Designing an antibody against an I78 family peptidase inhibitor

The target was an I78 family peptidase inhibitor from Caulobacteraceae, possibly one domain of a larger protein. Its site combined a short helix bearing charged side chains with neighbouring loops and strands. The binder was an antibody Fv.

Target sequence: MSADQCGAAELQYLIGKPRTEIPVPLHPGKRRVVCSTCAVTMDFAADRQTVVFDTDTGLIQSVKCG

Starting design: VH: QVQLVQSGAEVKKPGASVKVSCKASGYTFTGFAINWVRQAPGQGLEWMGWINPLDGKTNYAQKVQGRVTMTADTSTSTAYMDLRSLRSDDTAVYYCARSPGYYSDYYYYGMNVWGQGTTVTVSS VL: DIVMTQTPLSLSVTPGQPASISCKSSQSLLYSGGFSLLYWYLQKPGQPPQLLIYEVKYRDSGVPDRFSGSGSGTDFTLKISRVEAEDVGIYYCMQSLSSPYTFGQGTKVEIK

Here is the predicted structure of the unmutated complex.
């Protein structure tokens, strides 16, 4: 398993939950929350949390570093 | 389960102060903001402010600015709302409510867990 | 302060029939990223408020799918497709675009 530089492992319990359950990020500016149909930047940041929610349901689909 | 449990009812005279507690359990206390919302008898909801327990930052509604202090004790997972110089129109049920974390670059997702409410009666 | 205006202030609904509540804000609630910061709460008799809908249309955990929200900018609607007895109470819209966060006056929903 690759190193978890953004703390995504602690947030996997959020998958399937609404964004009302997302805790404060430890590092401001190290999280982006985007809809599944949203345009996102093509850059990669290993210490940034990328939280994707389904545009129709609002439920969290994934939490990954990037 | 995620829960907010508030202190009991208070009866106060005008000019006094009241401090309501809100004990959190079932989640990481510093991960969410605590809002305070009040409801006068027979009336709607009025937001008073929030505190971010992680860094102690607060945001107070201007109507109560100068009379309210919101604090959080991370060692006991307890938030407090201290309202001073009480007036009869401060008579209300006071609720604490958890919201997702606020940061300068993030928007607010609403208050999804509420305490049971604390009745504060201010009468001479 | 952003003023939130609800209509109607009261409605009486036959069980199983739909209900619709309007909420209008005194200014646009649109935030960066195309989302409007508008929420719906239900306060059942003798209970604290509970969150139903966040960001106009998204249901919070455990909220039945008979509740739906729509709207944008300044005009928002909560619909209950089939009202049940447990849906009685006072419904509030709320904005969080600017401090102070403000609620509408409330809409009382009753079963007739």
């Amino acid at each position: 398993m690759s190193a978890d530089q953004c703390g995504a492992a602690e947030l996997q319990y959020l998958i399937g939950k609404p964004r009302t359950e997302i805790p404060v990020p430890l590092h401001p500016g190290k999280r982006r929350v985007v809809c599944s149909t949203c345009a996102v930047t093509m850059d990669f940041a290993a210490d940034r949390q990328t939280v994707v929610f389904d545009t129709d349901t609002g439920l969290i689909q994934s939490v990954k570093c990037g | 389960q995620v829960q907010l449990v508030q202190s009991g009812a208070e009866v106060k005279k005008p000019g006094a102060s009241v401090k309501v507690s809100c004990k959190a359990s079932g989640y990481t206390f510093t991960g969410f903001a605590i809002n305070w919302v009040r409801q006068a008898p027979g009336q709607g909801l009025e937001w008073m402010g929030w505190i971010n327990p992680l860094d102690g930052k607060t945001n107070y509604a201007q109507k109560v600015q100068g009379r309210v202090t919101m604090t959080a004790d991370t060692s006991t997972s307890t938030a407090y709302m201290d309202l001073r110089s009480l007036r009869s129109d401060d008579t209300a049920v006071y609720y604490c409510a958890r919201s997702p974390g606020y940061y300068s670059d993030y928007y607010y997702y609403g208050m999804n867990v509420w305490g049971q409410g604390t009745t504060v009666t201010v009468s001479s | 302060d952003i003023v939130m205006t609800q209509t109607p202030l009261s409605l009486s609904v036959t069980p199983g029939q739909p209900a619709s509540i309007s909420c209008k804000s005194s200014q646009s609630l649109l935030y960066s990223g195309g989302f409007s910061l508008l929420y719906w709460y239900l306060q059942k008799p003798g209970q604290p408020p509970q969150l139903l809908i966040y960001e106009v249309k998204y249901r919070d955990s455990g909220v039945p799918d008979r509740f739906s929200g729509s709207g944008s900018g300044t005009d928002f609607t909560l619909k209950i497709s089939r009202v049940e007895a447990e849906d009685v109470g006072i419904y509030y819209c709320m904005q969080s675009l600017s401090s102070p966060y403000t609620f509408g006056q409330g809409t009382k929903v009753e079963i007739k």

All structures and outcomes here came from computed predictions, and no affinity was measured. Numbering runs sequentially along each chain. Binder residues are marked heavy or light, and all others belong to the target.

At the start, the target's helix made salt bridges from Arg19 to light Glu55 and from Glu21 to heavy Arg98. Between them, target Thr20 hydrogen-bonded to heavy Asn112 and light Asp60.

Binding was first evaluated for heavy Thr30Ile, which was predicted to help. In CDR-H1, threonine had only grazed target Val24, whereas isoleucine packed against Leu26. This hydrophobic pairing probably outweighed the loss of a contact between heavy Tyr103 and target Pro28. The variant became the best design so far.

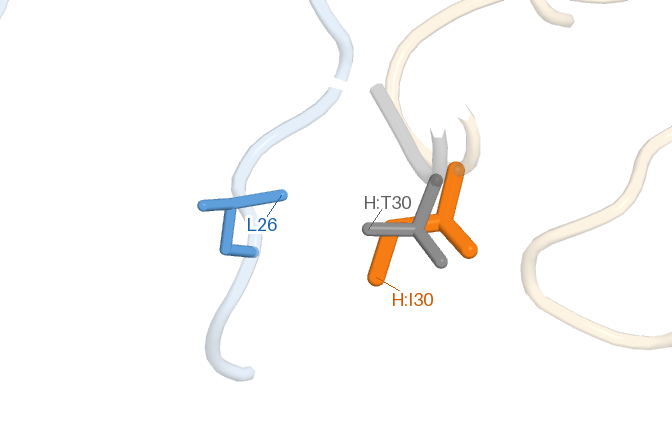
Heavy Thr30Ile beside target Leu26, with the old side chain gray, the new one orange and the target blue. Dashes in these pictures mark polar contacts in a single prediction; only those that persist from model to model count as bonds in the text.

Heavy Asn112His was scored next, and the verdict was a predicted loss. This CDR-H3 asparagine had hydrogen-bonded to both target Thr20 and Glu21. Histidine kept Thr20 and added a bond to its backbone but released Glu21, suggesting that the amide was better at bridging the two. Asparagine stayed.

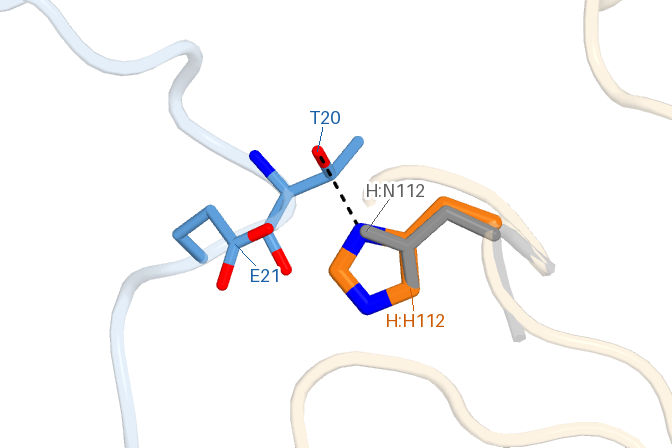
Heavy Asn112His with target Thr20 and Glu21.

With heavy Ile30Thr/Tyr108Gln and light Tyr58Phe, engagement with the target was expected to be greatly impaired. The reversion gave up target Leu26, while heavy position 108 in CDR-H3 had no stable contact either way. In CDR-L2, phenylalanine still lay against the target loop but lacked the hydroxyl that had bonded to the Thr55 backbone. Either loss could have mattered, and the variant was dropped.

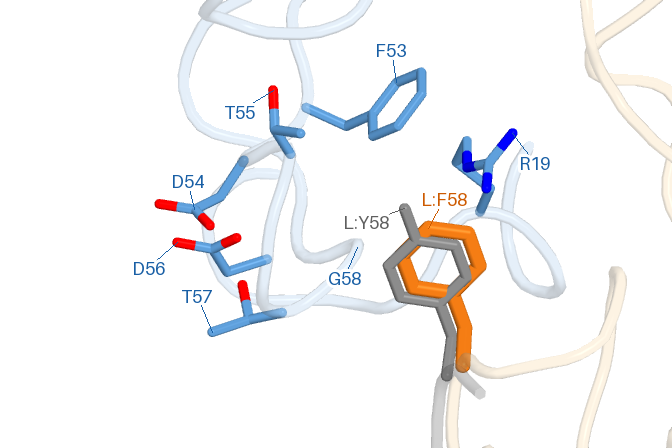
Light Tyr58Phe with target Arg19 and Phe53 through Gly58.

Evaluation of light Glu55Tyr indicated that it hurt predicted binding severely. The CDR-L2 glutamate had paired with target Arg19, and with tyrosine the complex could not be modelled reliably. A bulky, neutral ring was presumably a poor substitute for the complementary charge, so glutamate remained.

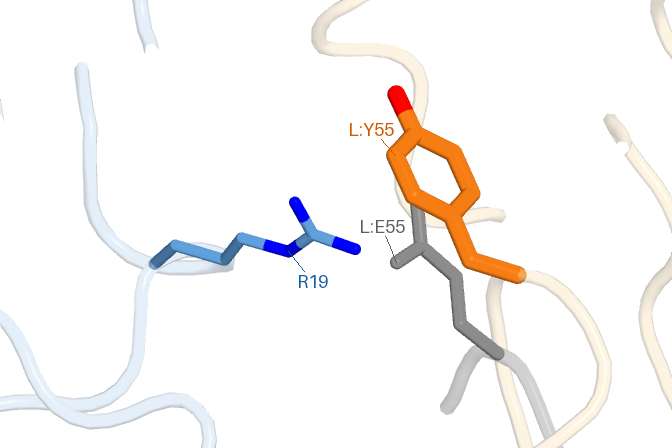
Light Glu55Tyr with target Arg19.

Scoring heavy Pro100Tyr/Tyr108His with light Tyr58Trp returned a predicted gain. In CDR-H3, heavy Tyr100 reached target Arg19 as well as Thr20, which proline had already touched, while heavy His108 made no lasting contact. Light Trp58 retained the bond to the Thr55 backbone and the packing against Thr57 and Gly58, and its larger ring also reached Arg19 and Phe53.

The unchanged heavy Tyr102 now hydrogen-bonded to Arg19 and rested against it and Ile22. Aromatic rings suit the flat, charged end of arginine, so surrounding Arg19 may explain the gain, although no single replacement could be credited. All three were carried forward.

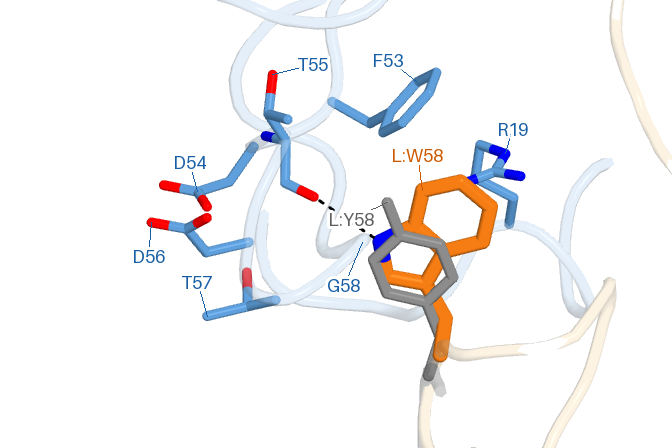
Light Tyr58Trp with target Arg19 and Phe53 through Gly58.

When the binder took on light Ser32Glu, its modelled engagement was enhanced. Neither residue at this CDR-L1 position touched the target consistently. Nearby, light Phe35 gained contact with target Val33, but the contacts offered no direct explanation. This became the best design so far.

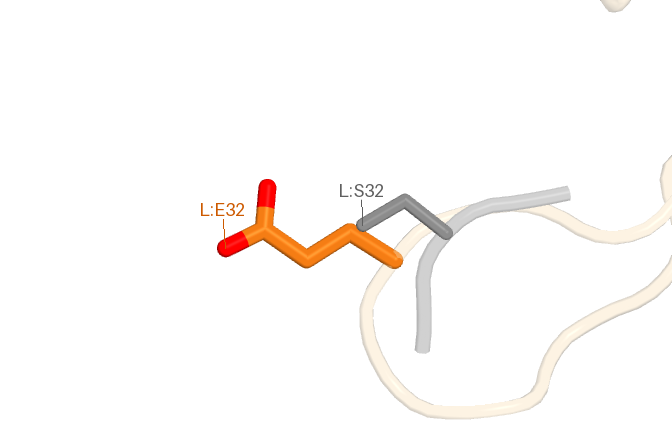
Light Ser32Glu, with no target residue near enough to draw.

Binding was evaluated for heavy Asp55Asn/Tyr100Leu/Ser104Glu, which was predicted to hurt greatly. Heavy position 55 in CDR-H2 remained without a stable contact, and heavy Glu104 in CDR-H3 met target Arg31 and Arg32 where serine had brushed Pro25. Heavy Leu100 kept Thr20 but lost Arg19, as did heavy Tyr102, which also stopped packing against Ile22. New backbone bonds to Thr20 and Ile22 apparently did not make up for uncovering the arginine. The variant was discarded.

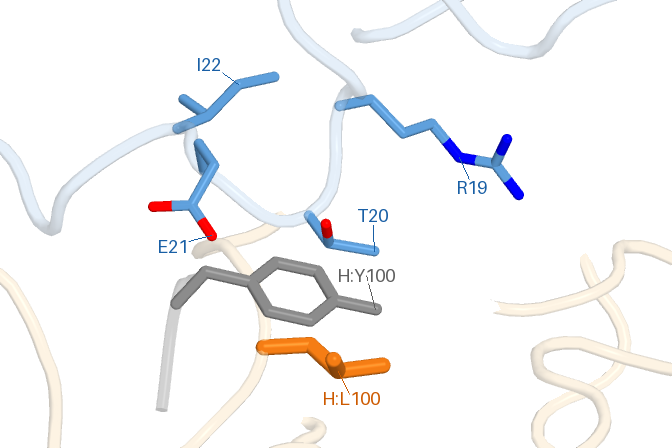
Heavy Tyr100Leu with target Arg19, Thr20, Glu21 and Ile22.

For heavy Gly101Asp, the computed verdict was a large loss. The backbone of this CDR-H3 glycine had hydrogen-bonded to the target's Ile22 backbone and to Arg31. Aspartate merely skimmed that surface, and light Phe35 lost Val33. Such a close approach probably left little room for a side chain, and glycine was retained.

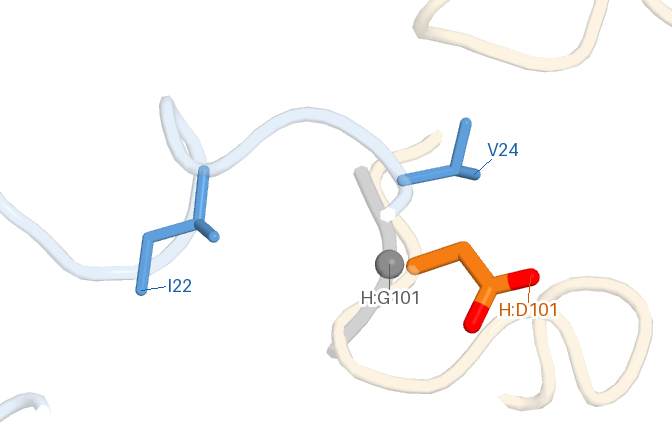
Heavy Gly101Asp with target Ile22 and Val24.

With light Phe35Tyr/Tyr54Val/Trp58Leu, engagement was predicted to be severely impaired. Light Phe35 had covered target Val33 and Phe53. The framework residue light Tyr54 had lain along Pro18 through Thr20 and bonded to the Arg19 and Gly58 backbones, while light Trp58 had spanned helix and loop. No dependable model of the new complex emerged. Removing two large rings capable of hydrogen bonding was a plausible cause, and none of the replacements was kept.

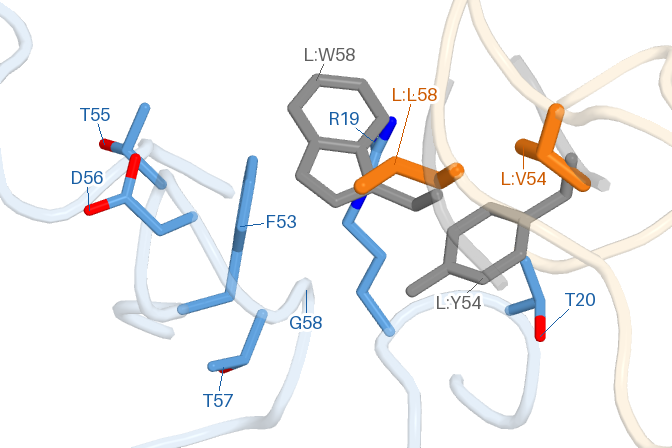
Light Trp58Leu/Tyr54Val with target Arg19, Thr20, Phe53 and Thr55 through Gly58.

On evaluation, heavy Ile30Val hurt computed binding badly. In the best design so far, isoleucine only brushed target Val24 and Leu26, and the shorter valine held neither. Farther away, heavy Tyr100 lost Arg19, and light Tyr54 lost Pro18 and its bond to the Arg19 backbone. The local contacts hardly explained so large an effect, though the whole binder may have shifted. Isoleucine stayed.

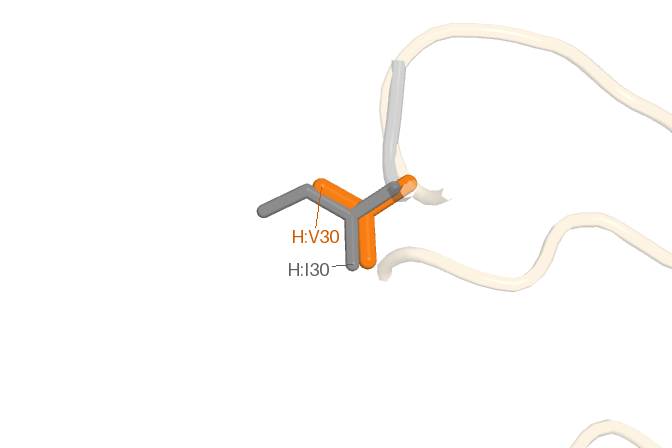
Heavy Ile30Val, with no target residue near enough to draw.

Heavy Gly31His/Leu54Pro with light Trp58Phe was scored as a large predicted loss. Heavy His31 in CDR-H1 preserved the backbone bond to target Val24 and added contact with Pro23, but heavy Pro54 in CDR-H2 gave up Leu26. Light Phe58, smaller than tryptophan and lacking its ring NH, lost Phe53 and the Thr55 bond. Light Asp60 also left Thr20, and light Tyr54 lost its bond to Arg19. The damage may have had several sources, and the variant was set aside.

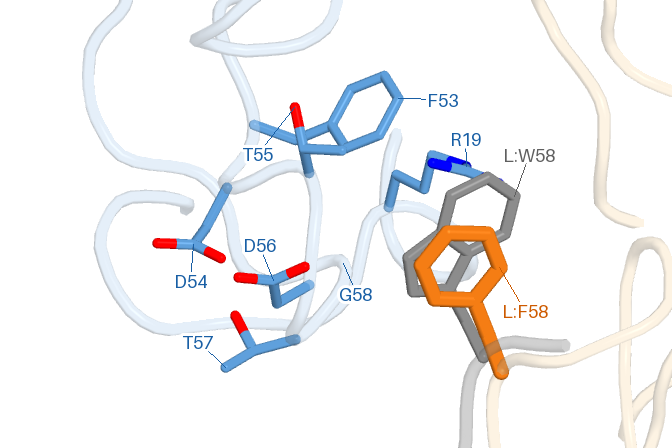
Light Trp58Phe with target Arg19 and Phe53 through Gly58.

A binder carrying heavy Thr28Val/Tyr100Phe/Tyr107Lys was expected to engage far less well. Heavy Val28 in CDR-H1 lost a faint contact with target Leu26. In CDR-H3, heavy Phe100 touched Thr20 but no longer Arg19, and heavy Lys107 abandoned Val24. Heavy Asn112 also loosened from Thr20, and light Phe35 from Val33. The hydroxyl of heavy Tyr100 may have helped it reach Arg19, but this variant did not isolate that effect. It was not adopted.

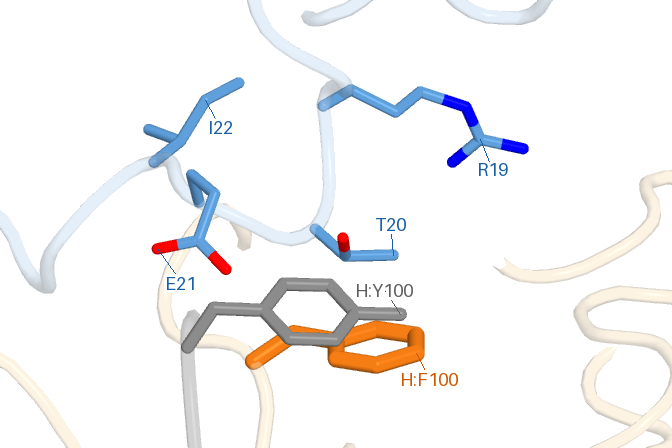
Heavy Tyr100Phe with target Arg19, Thr20, Glu21 and Ile22.

Binding was evaluated for heavy Tyr103Phe, which hurt it sharply in the prediction. This CDR-H3 tyrosine had lightly touched target Val24, Pro25, Arg31 and Val33, whereas phenylalanine grazed only Pro25. Heavy Tyr100 stopped packing against Arg19, as did heavy Asn112 against Thr20, and heavy Tyr102 lost its bond to Arg31. The hydroxyl may therefore have helped position the loop. Tyrosine was kept.

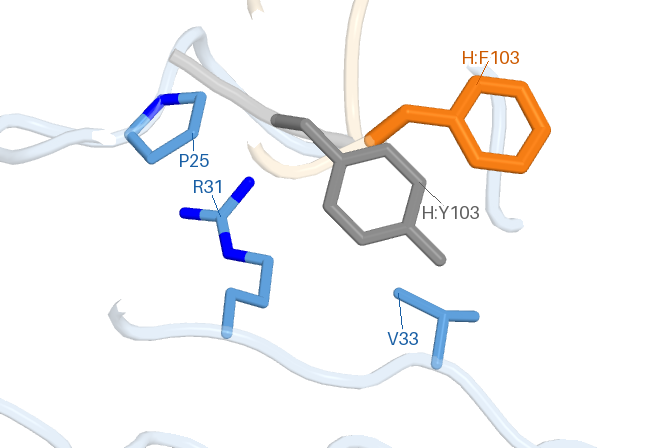
Heavy Tyr103Phe with target Pro25, Arg31 and Val33.

Scoring heavy Asn112Leu gave a predicted loss. Leucine still rested against target Thr20 but could not reproduce the amide's bonds to the Thr20 backbone and Glu21. Elsewhere, contacts with Pro18, Arg19 and Arg31 fell away, although heavy Tyr106 gained Pro25. Histidine had also lost Glu21, which pointed to that bond as a reason to favor asparagine. The replacement was rejected.

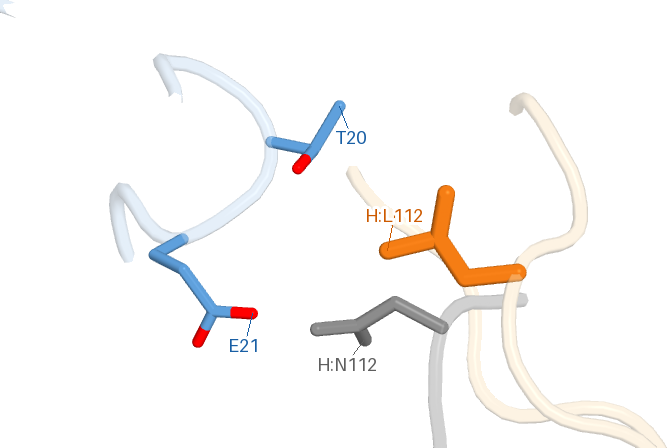
Heavy Asn112Leu with target Thr20 and Glu21.

When the binder took on heavy Tyr102Leu, its predicted engagement was greatly impaired. Leucine at this CDR-H3 position preserved the packing against target Ile22 and Val33 and the backbone bond to Arg31, but neither touched nor bonded to Arg19. Light Phe35 also lost Val33. Hydrophobic bulk alone seemed insufficient here, and tyrosine remained.

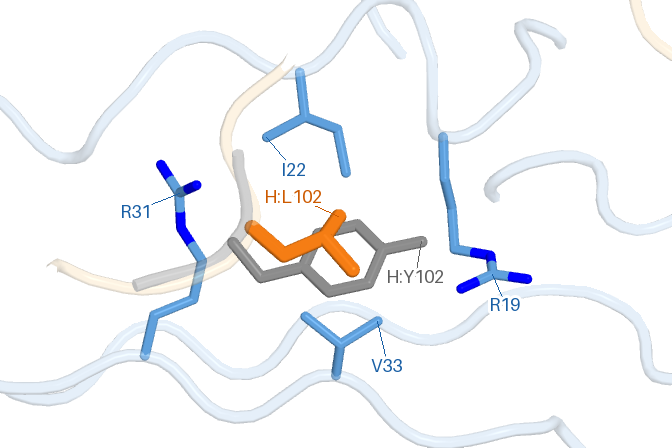
Heavy Tyr102Leu with target Arg19, Ile22, Arg31 and Val33.

The best design overall carried heavy Thr30Ile/Pro100Tyr/Tyr108His and light Ser32Glu/Tyr58Trp. It was predicted to bind far better than the start, and its interface was modelled with confidence.

Final design: VH: QVQLVQSGAEVKKPGASVKVSCKASGYTFIGFAINWVRQAPGQGLEWMGWINPLDGKTNYAQKVQGRVTMTADTSTSTAYMDLRSLRSDDTAVYYCARSYGYYSDYYHYGMNVWGQGTTVTVSS VL: DIVMTQTPLSLSVTPGQPASISCKSSQSLLYEGGFSLLYWYLQKPGQPPQLLIYEVKWRDSGVPDRFSGSGSGTDFTLKISRVEAEDVGIYYCMQSLSSPYTFGQGTKVEIK

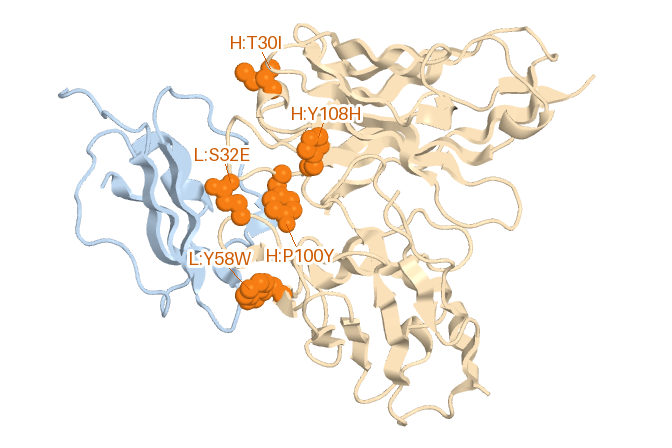
The final complex, with the target pale blue, the binder pale orange and side chains that differ from the start as orange spheres.

The predictions favored a binder that enclosed target Arg19 with a negative charge at light Glu55 and aromatic rings at heavy Tyr100, heavy Tyr102, light Tyr54 and light Trp58. Target Thr20 and Glu21 were met by polar partners, namely heavy Asn112, heavy Arg98 and light Asp60. At light position 58, a ring able to donate a hydrogen bond appeared preferable, though it was only varied alongside other replacements. The predictions also favored glycine at heavy 101 for a close backbone approach and, for less evident reasons, heavy Ile30, heavy Tyr103 and light Glu32. They argued against removing the charge or rings around Arg19, giving up the amide's bond to Glu21, or assuming that a side chain with little target contact could safely be trimmed.